Engineer: How does a binder grip a surface where greasy side chains sit among polar and charged ones? It has to cover the former without stranding the latter away from water. Our target is a cupredoxin domain-containing protein from an unclassified Piscinibacter, possibly just one domain of it.

The target sequence is: METRTMMTTARHWVAALMALHTLPAQAGDHVVPQKGNAFAVKRLEIRVGDTVRFLNLDPVPHNAFSLSPGNPFDTKILTKGESRDISFDNPGIVDIECAIHPGMQMSIEVRR

The starting binder, a nanobody, is: DVQLQESGGGSVQAGGSLTLSCTASGLIFSRHAMGWYRQAPGKERELIATIINVDYPIYKDSVQGRFIITRDNTGDNTKSTVTLQMNRLKPEDTAVYYCNTLDTARDEFTWGQGTRVTVSS

The two are predicted to dock like this:
Amino acid sequence: METRTMMTTARHWVAALMALHTLPAQAGDHVVPQKGNAFAVKRLEIRVGDTVRFLNLDPVPHNAFSLSPGNPFDTKILTKGESRDISFDNPGIVDIECAIHPGMQMSIEVRR
Amino acid sequence: DVQLQESGGGSVQAGGSLTLSCTASGLIFSRHAMGWYRQAPGKERELIATIINVDYPIYKDSVQGRFIITRDNTGDNTKSTVTLQMNRLKPEDTAVYYCNTLDTARDEFTWGQGTRVTVSS
């Protein structure tokens, strides 16, 4: 009796115990590296309640912030190797920028 | 060609306050951040506060709640003044404080000469 991973589709089957689908939903849900004065992902789709880790891989400081009304946030200043997890609790489009480097931006679509 | 001048440094006892000022002249866009860095003896320069326009200050955790950055821009993009009000100062805040902003013509950050802050116990 074999279990299938949840990543292989809606085709599912039974039993056993399964193939534990117990990935920690919080840790490692999504990681967005900051490198080359850019977000490595320009557009990301997530679900309500997901977390995103912003991780600075540059030698210079960055932040990630949003003024989008449903999901405002600021990671504060991240130096090289620092990260911060942000939870997205409301659906919508979130425009995200670095305040330090003009043109450094991405968007996140938060789906129900 | 962007030029920056800091002022307001000095000596103060722990628990005291100082206000630093930085005037930037040249082509200064309100959407571009102006920041305050500091460099303590023997340490690397660190960004402690930055602000875009007049609306969105951003701080390092170590100064959050004690320091207040504010900014005033002329409407013709030729001058900006950024101010750092430093409250409840601690000896570890002793450093040379530098302001910076992006010089878009050079695509490089440009820096002031620095202003020294000394906080004694």

Analyst: Every structure and binding change here is a computed prediction, not an observation. Numbering runs sequentially along each chain, without an antibody scheme. The starting binder is our current lead, though it has no reliable modelled pose.

Engineer: What happens to binding with leucine in place of the binder's Ile52, in CDR2, and proline in place of Phe109, in CDR3?

Analyst: It is predicted to go down. Proline restricts the backbone, but with neither version docking convincingly, I can't assign a cause.

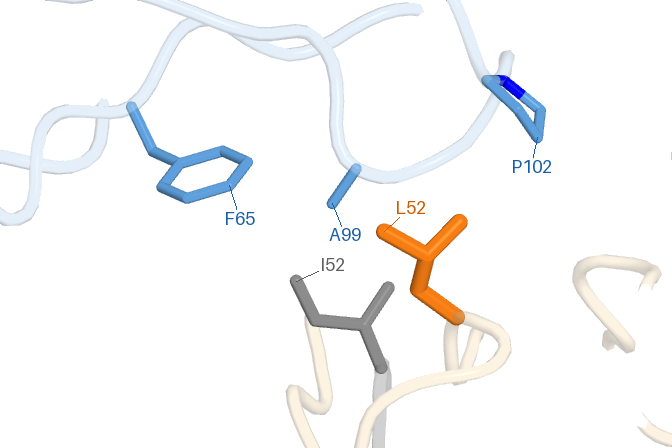
Leucine in place of Ile52 near target Phe65, Ala99 and Pro102, with the old side chain gray, the new one orange and the target blue. Only one of the repeated predictions is pictured each time, with dashes for its possible hydrogen bonds; the text follows the consensus of the predictions, so the two can differ.

Engineer: Is leucine in place of His32, in CDR1, better, worse or the same?

Analyst: Worse, by prediction. A polar ring becomes a greasy branch, and there is still no dependable pose to interpret.

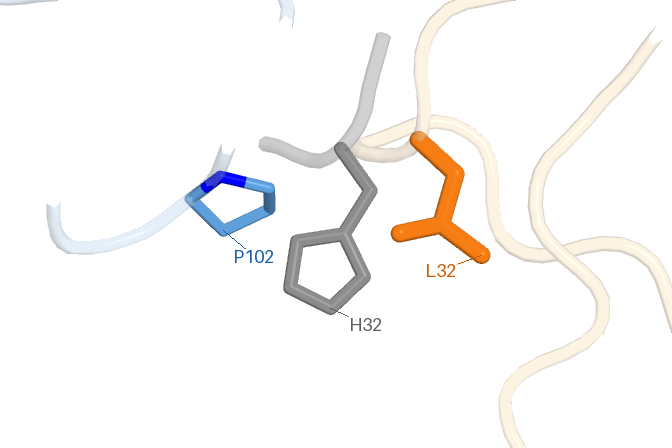
Leucine in place of His32, with target Pro102.

Engineer: With serine in place of His32 and arginine in place of CDR2's Tyr56, should we expect improvement?

Analyst: No, expect a decline. Both rings go and a positive charge arrives, but the placement stays too uncertain to explain the loss.

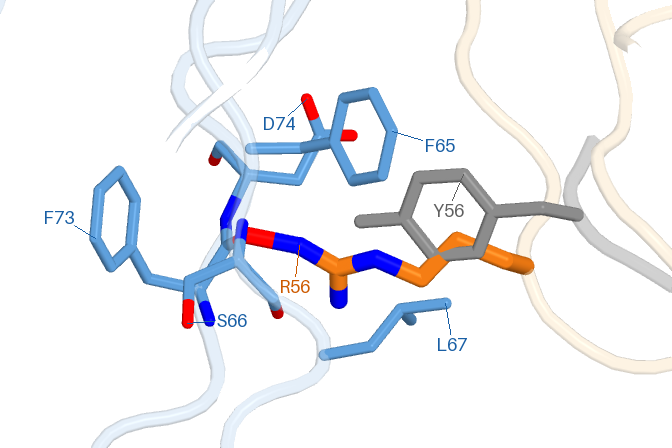
Arginine in place of Tyr56, with target Phe65, Leu67 and Asp74.

Engineer: Is binding enhanced by threonine in place of Tyr56 and arginine in place of Ile58?

Analyst: No, predicted binding is diminished. CDR2 becomes more polar without finding a definite position, so we keep the starting binder.

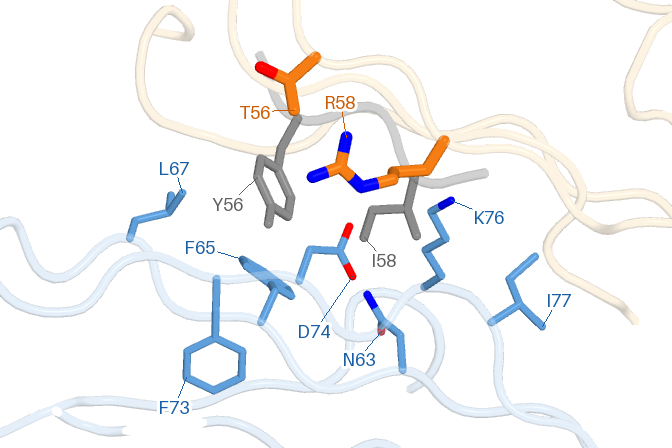
Threonine in place of Tyr56 and arginine in place of Ile58, with target Asn63, Phe65, Asp74 and Ile77.

Engineer: Would phenylalanine in place of Ile52 and leucine in place of Phe109 improve on the current lead?

Analyst: Yes, an improvement is predicted, and a credible pose emerges. Phe52 rests against target Ile100 and Pro102, nonpolar partners that suit a broad ring. Leu109 makes no lasting target contact. That suggests the ring matters, but neither replacement is tested alone. Both carry forward.

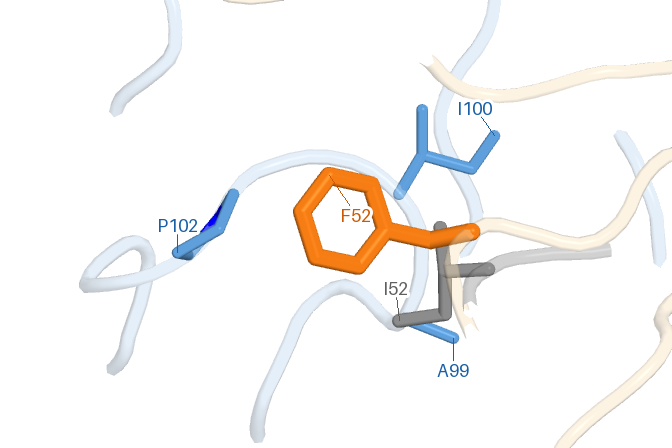
Phenylalanine in place of Ile52, with target Ala99, Ile100 and Pro102, the old binder overlaid on the new pose.

Engineer: What happens with asparagine in place of His32?

Analyst: Predicted binding drops sharply, and the pose becomes unreliable. His32 has no persistent target contact, so the interface doesn't explain this. Perhaps it supports the shape of CDR1.

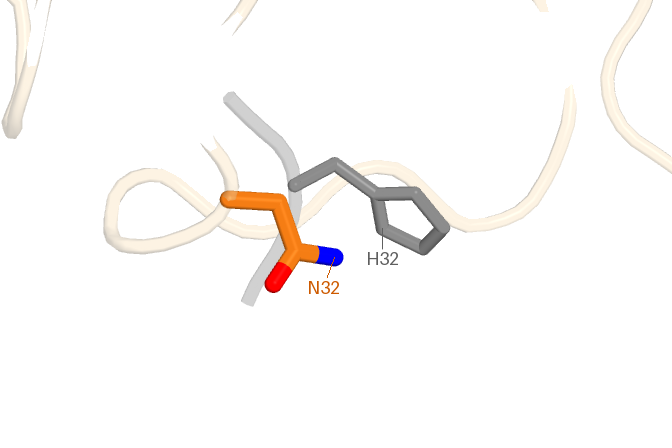
Asparagine in place of His32, overlaid on the lead's pose, with no target residue close enough to draw.

Engineer: How does isoleucine in place of Phe52, with glutamate in place of CDR3's Asp107, compare?

Analyst: Far worse in the prediction, with no trustworthy pose. The mutant gives up the ring on target Ile100 and Pro102. It also lengthens Asp107, which in the lead hydrogen-bonds to target Asn37 and His101 and lies against Val60. Glutamate may overreach those partners, but either replacement could be responsible.

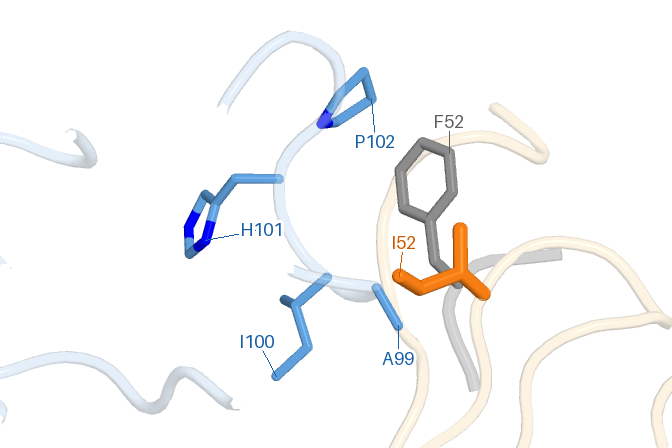
Isoleucine in place of Phe52, overlaid on the lead's pose, with target Ala99, Ile100, His101 and Pro102.

Engineer: Should we expect a gain from tyrosine in place of the binder's Leu102, in CDR3?

Analyst: No, expect weaker binding. Leucine sits against target Pro61, whereas the mutant has no clear placement. A rigid ring with a hydroxyl may fit that nonpolar spot poorly.

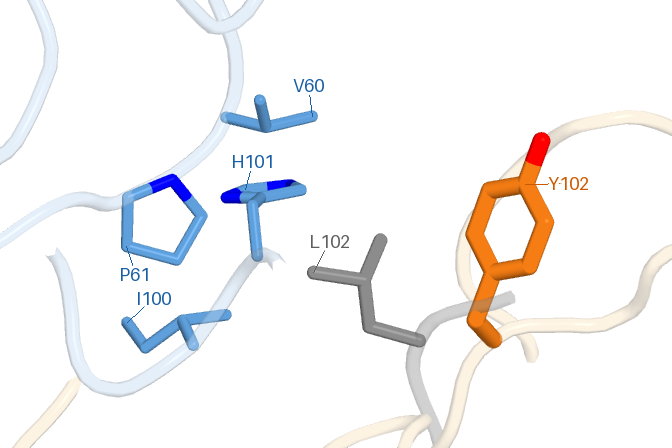
Tyrosine in place of Leu102, overlaid on the lead's pose, with target Val60, Pro61, Ile100 and His101.

Engineer: Does alanine in place of Leu102 enhance binding?

Analyst: No, it is predicted to diminish greatly, again without a settled pose. A methyl group probably can't reach target Pro61. With both larger and smaller side chains losing, I infer that leucine's size suits this position.

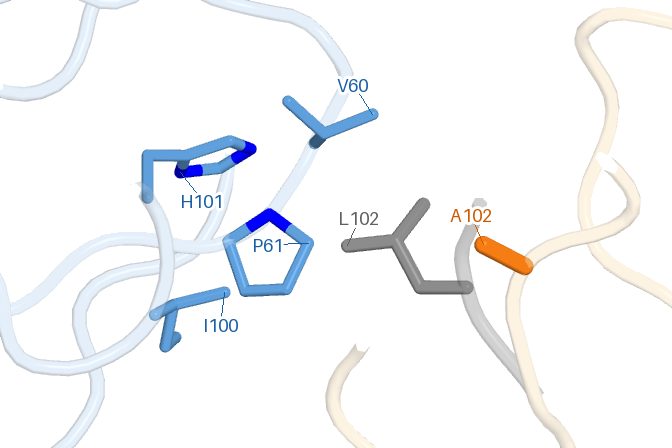
Alanine in place of Leu102, overlaid on the lead's pose, with target Val60, Pro61, Ile100 and His101.

Engineer: Are methionine in place of Thr50 and phenylalanine in place of Ile58, both in CDR2, an improvement?

Analyst: No, a large predicted step backward. In the lead, Thr50 touches target Ile100, and Ile58 nestles against Asn63, Ile77 and Ile100. The mutant docks uncertainly. Enlarging both may crowd their shared patch, though I can't separate the effects.

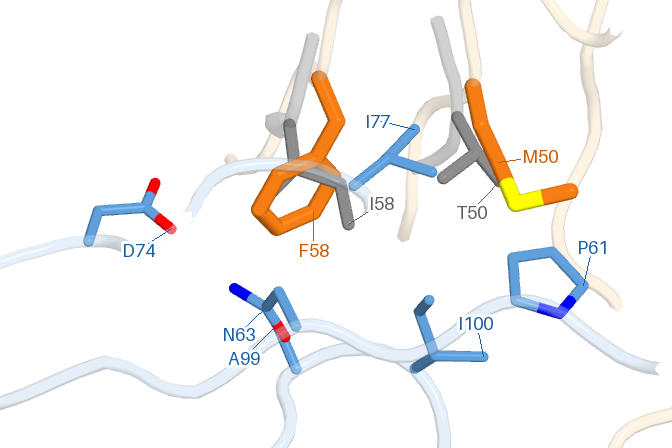
Methionine in place of Thr50 and phenylalanine in place of Ile58, with target Asn63, Ile77 and Ile100.

Engineer: What happens with leucine in place of Ile58?

Analyst: Predicted binding rises greatly. Leu58 keeps target Asn63, Ile77 and Ile100 and adds Ala99, while the binder's Thr50 now reaches target Ile77. Leucine has isoleucine's volume but branches farther from the backbone, which plausibly fits this patch better.

There are costs: binder Tyr59 loses its backbone-to-backbone hydrogen bond with target Ile77, and binder Gln64 loses contact with target Lys76. Even so, this becomes the current lead.

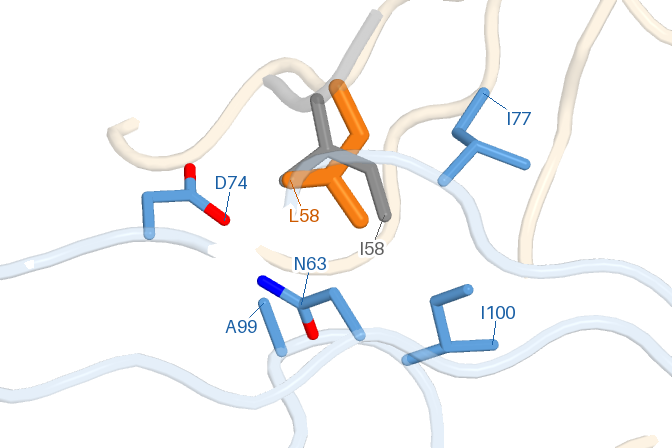
Leucine in place of Ile58, with target Asn63, Ile77, Ala99 and Ile100.

Engineer: Is serine in place of CDR1's Ala33, with phenylalanine in place of Leu102, better, worse or the same?

Analyst: Much worse, as modelled, with no firm pose. In this lead, Ala33 only grazes target Ile100, and Leu102 lightly brushes Val60, Pro61, Ile100 and His101. Light contact evidently needn't mean room for an added hydroxyl or ring, though either might be the problem.

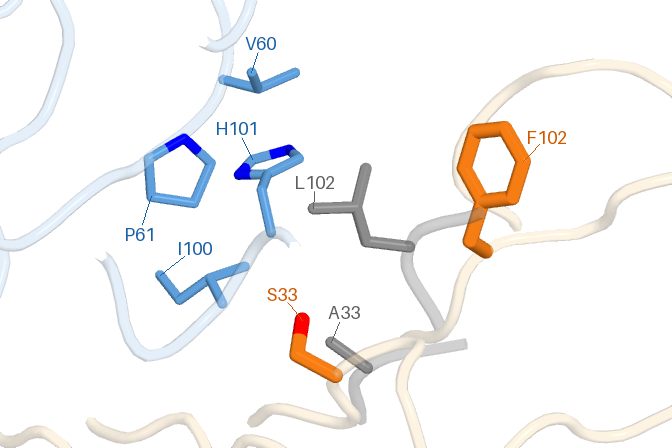
Serine in place of Ala33 and phenylalanine in place of Leu102, overlaid on the lead's pose, with target Val60, Pro61, Ile100 and His101.

Engineer: Should we expect improvement from leucine in place of CDR1's Phe29 and asparagine in place of Asp107?

Analyst: Yes, improvement is expected. Neither residue at position 29 holds onto the target. Asn107 keeps aspartate's hydrogen bonds to target Asn37 and His101 and its contact with Val60, so those interactions appear not to need a charge. The binder's framework Leu47 also gains target Thr79. A neutral amide may be easier to bury, but the credit belongs to the pair, and both join the current lead.

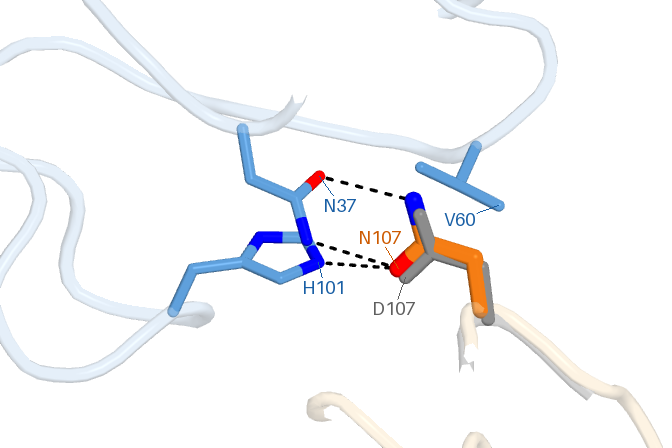
Asparagine in place of Asp107, with target Asn37, Val60 and His101.

Engineer: Is binding enhanced by asparagine in place of His32 and serine in place of Ala33?

Analyst: No, predicted binding is greatly diminished. Position 32 still has no stable contact, and Ser33 skims target Ile100 just as alanine does, so the contacts offer no explanation. Asn32 alone fares badly on an earlier lead, so serine needn't be the cause.

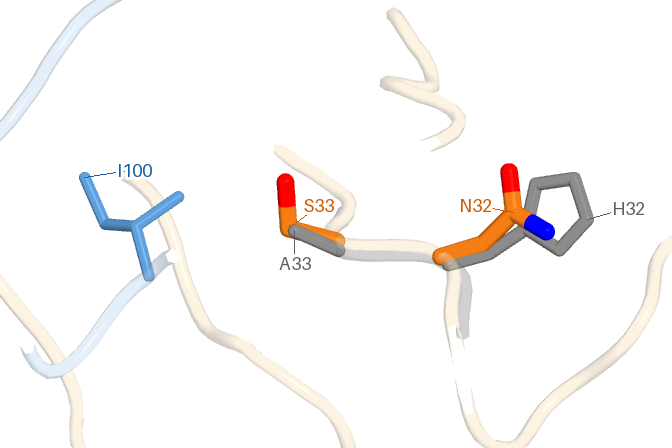
Asparagine in place of His32 and serine in place of Ala33, with target Ile100.

Engineer: On this lead, would serine in place of Ala33 and phenylalanine in place of Leu102 be an improvement?

Analyst: No, a large step backward is predicted. Phe102 presses on target Val60, Ile100 and His101, which leucine merely brushes, but loses Pro61, and Ser33 slips off Ile100. Elsewhere, binder Leu47 loses target Thr79, binder Thr50 loses Ile77, and binder Thr104 loses its packing on His101. The ring may gain local contact by displacing the wider interface, though serine could contribute.

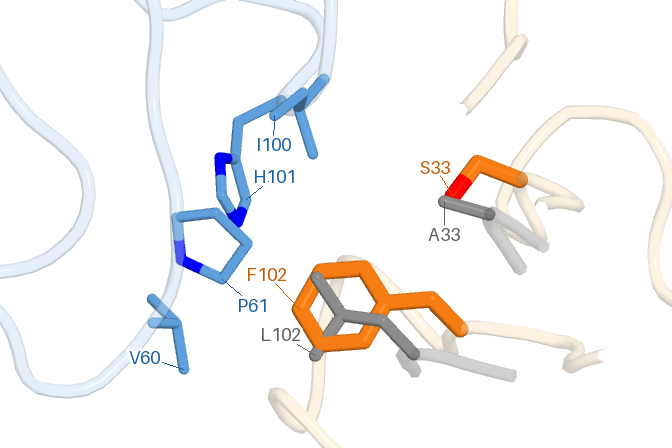
Serine in place of Ala33 and phenylalanine in place of Leu102, with target Val60, Pro61, Ile100 and His101.

Engineer: What happens with phenylalanine in place of CDR2's Tyr59 and tyrosine in place of Leu102?

Analyst: Predicted binding falls steeply, and the pose is uncertain. Tyr59 makes only glancing contact with target Lys76 and Ile77, and Leu102 with the patch around Pro61. Tyr102 alone loses on an earlier lead, making it a suspect, but the missing hydroxyl at 59 may matter too.

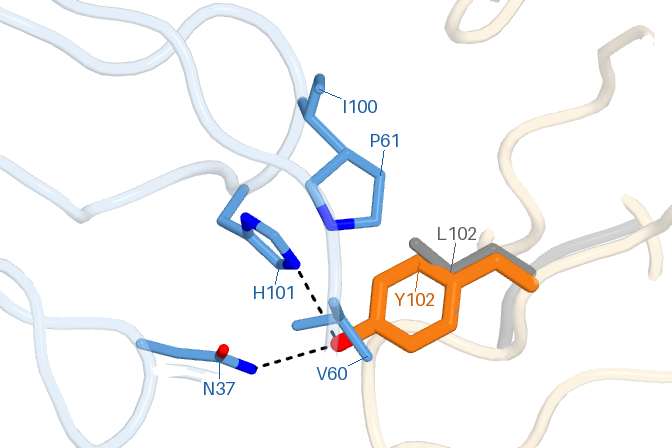
Tyrosine in place of Leu102, with target Asn37, Val60, Pro61, Ile100 and His101.

Engineer: Is glutamine in place of CDR3's Thr104 better, worse or the same?

Analyst: Far worse by prediction, with no convincing pose. Thr104 makes a backbone hydrogen bond to target Asn37 and tucks against Ile100 and His101. Long, flexible glutamine probably can't reproduce that compact fit.

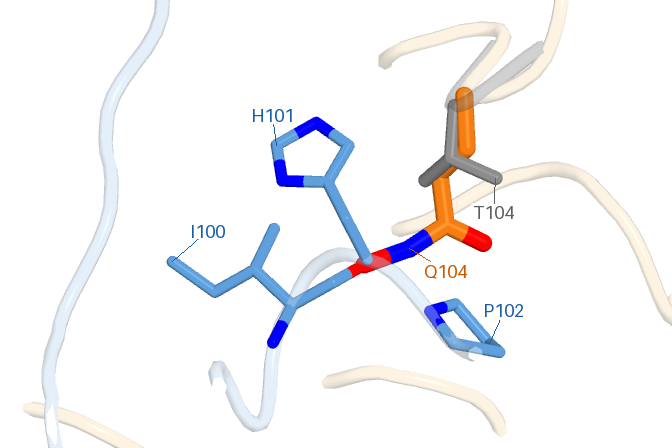
Glutamine in place of Thr104, with target Ile100, His101 and Pro102.

Engineer: Should we expect a gain from arginine in place of Tyr56 and leucine in place of Asn107?

Analyst: No, expect a large decline, with no dependable pose. Tyr56 lies against target Phe65, Asp74 and Ala99 and hydrogen-bonds to Asp74. Arginine could in principle pair with that acid, but lacks the aromatic ring. Leucine's side chain can't make Asn107's hydrogen bonds to target Asn37 and His101. Either loss could account for the result.

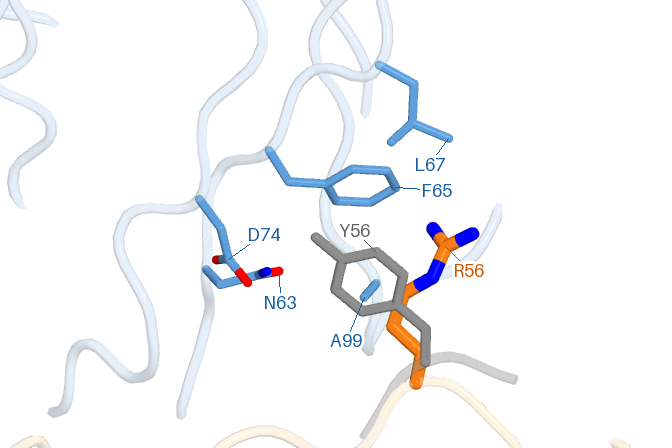
Arginine in place of Tyr56, with target Asn63, Phe65, Asp74 and Ala99.

Engineer: Which design comes out best overall?

Analyst: The one carrying Leu29, Phe52, Leu58, Asn107 and Leu109. It is predicted to bind far better than the start, with moderate confidence in its interface.

Its sequence is: DVQLQESGGGSVQAGGSLTLSCTASGLILSRHAMGWYRQAPGKERELIATIFNVDYPLYKDSVQGRFIITRDNTGDNTKSTVTLQMNRLKPEDTAVYYCNTLDTARNELTWGQGTRVTVSS

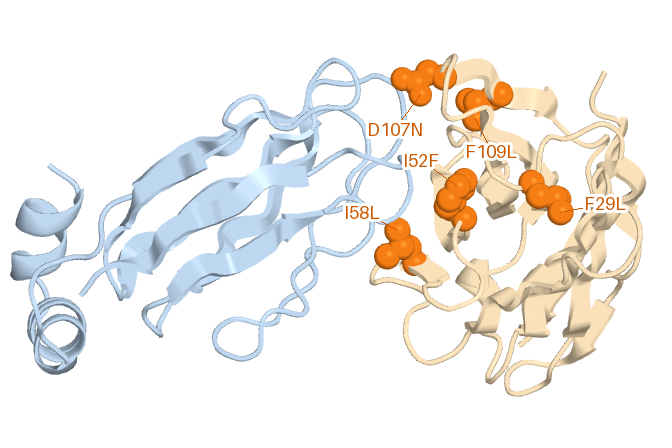
The final complex, with the target pale blue, the binder pale orange and side chains that differ from the start as orange spheres.

Engineer: What does this target want from a binder?

Analyst: The predictions favor closely fitted cover around target Ile100 and Ile77. The binder supplies it through compact Thr50, aromatic Phe52 and especially Leu58, the only replacement that gives a gain alone. Its Tyr56 offers a ring to target Phe65 and a hydrogen bond to Asp74. In CDR3, the predictions favor leucine at 102 and short polar residues, Thr104 and Asn107, against target Asn37 and His101.

The framework contributes too, though no mutant probes it. Binder Leu47 meets target Pro61, Ile77 and Thr79, and binder Gln64 touches Lys76 again in the final model. Binder Lys60 and Asp61 form salt bridges with target Glu82 and Arg84, respectively.

The predictions argue against tyrosine or alanine at binder position 102, glutamine at 104, and replacing His32, despite its lack of contact. With less certainty, because they come in pairs, they also disfavor added bulk at 50 and 58, serine at 33, phenylalanine at 102, losing the ring at 52 or 56, and glutamate or leucine at 107.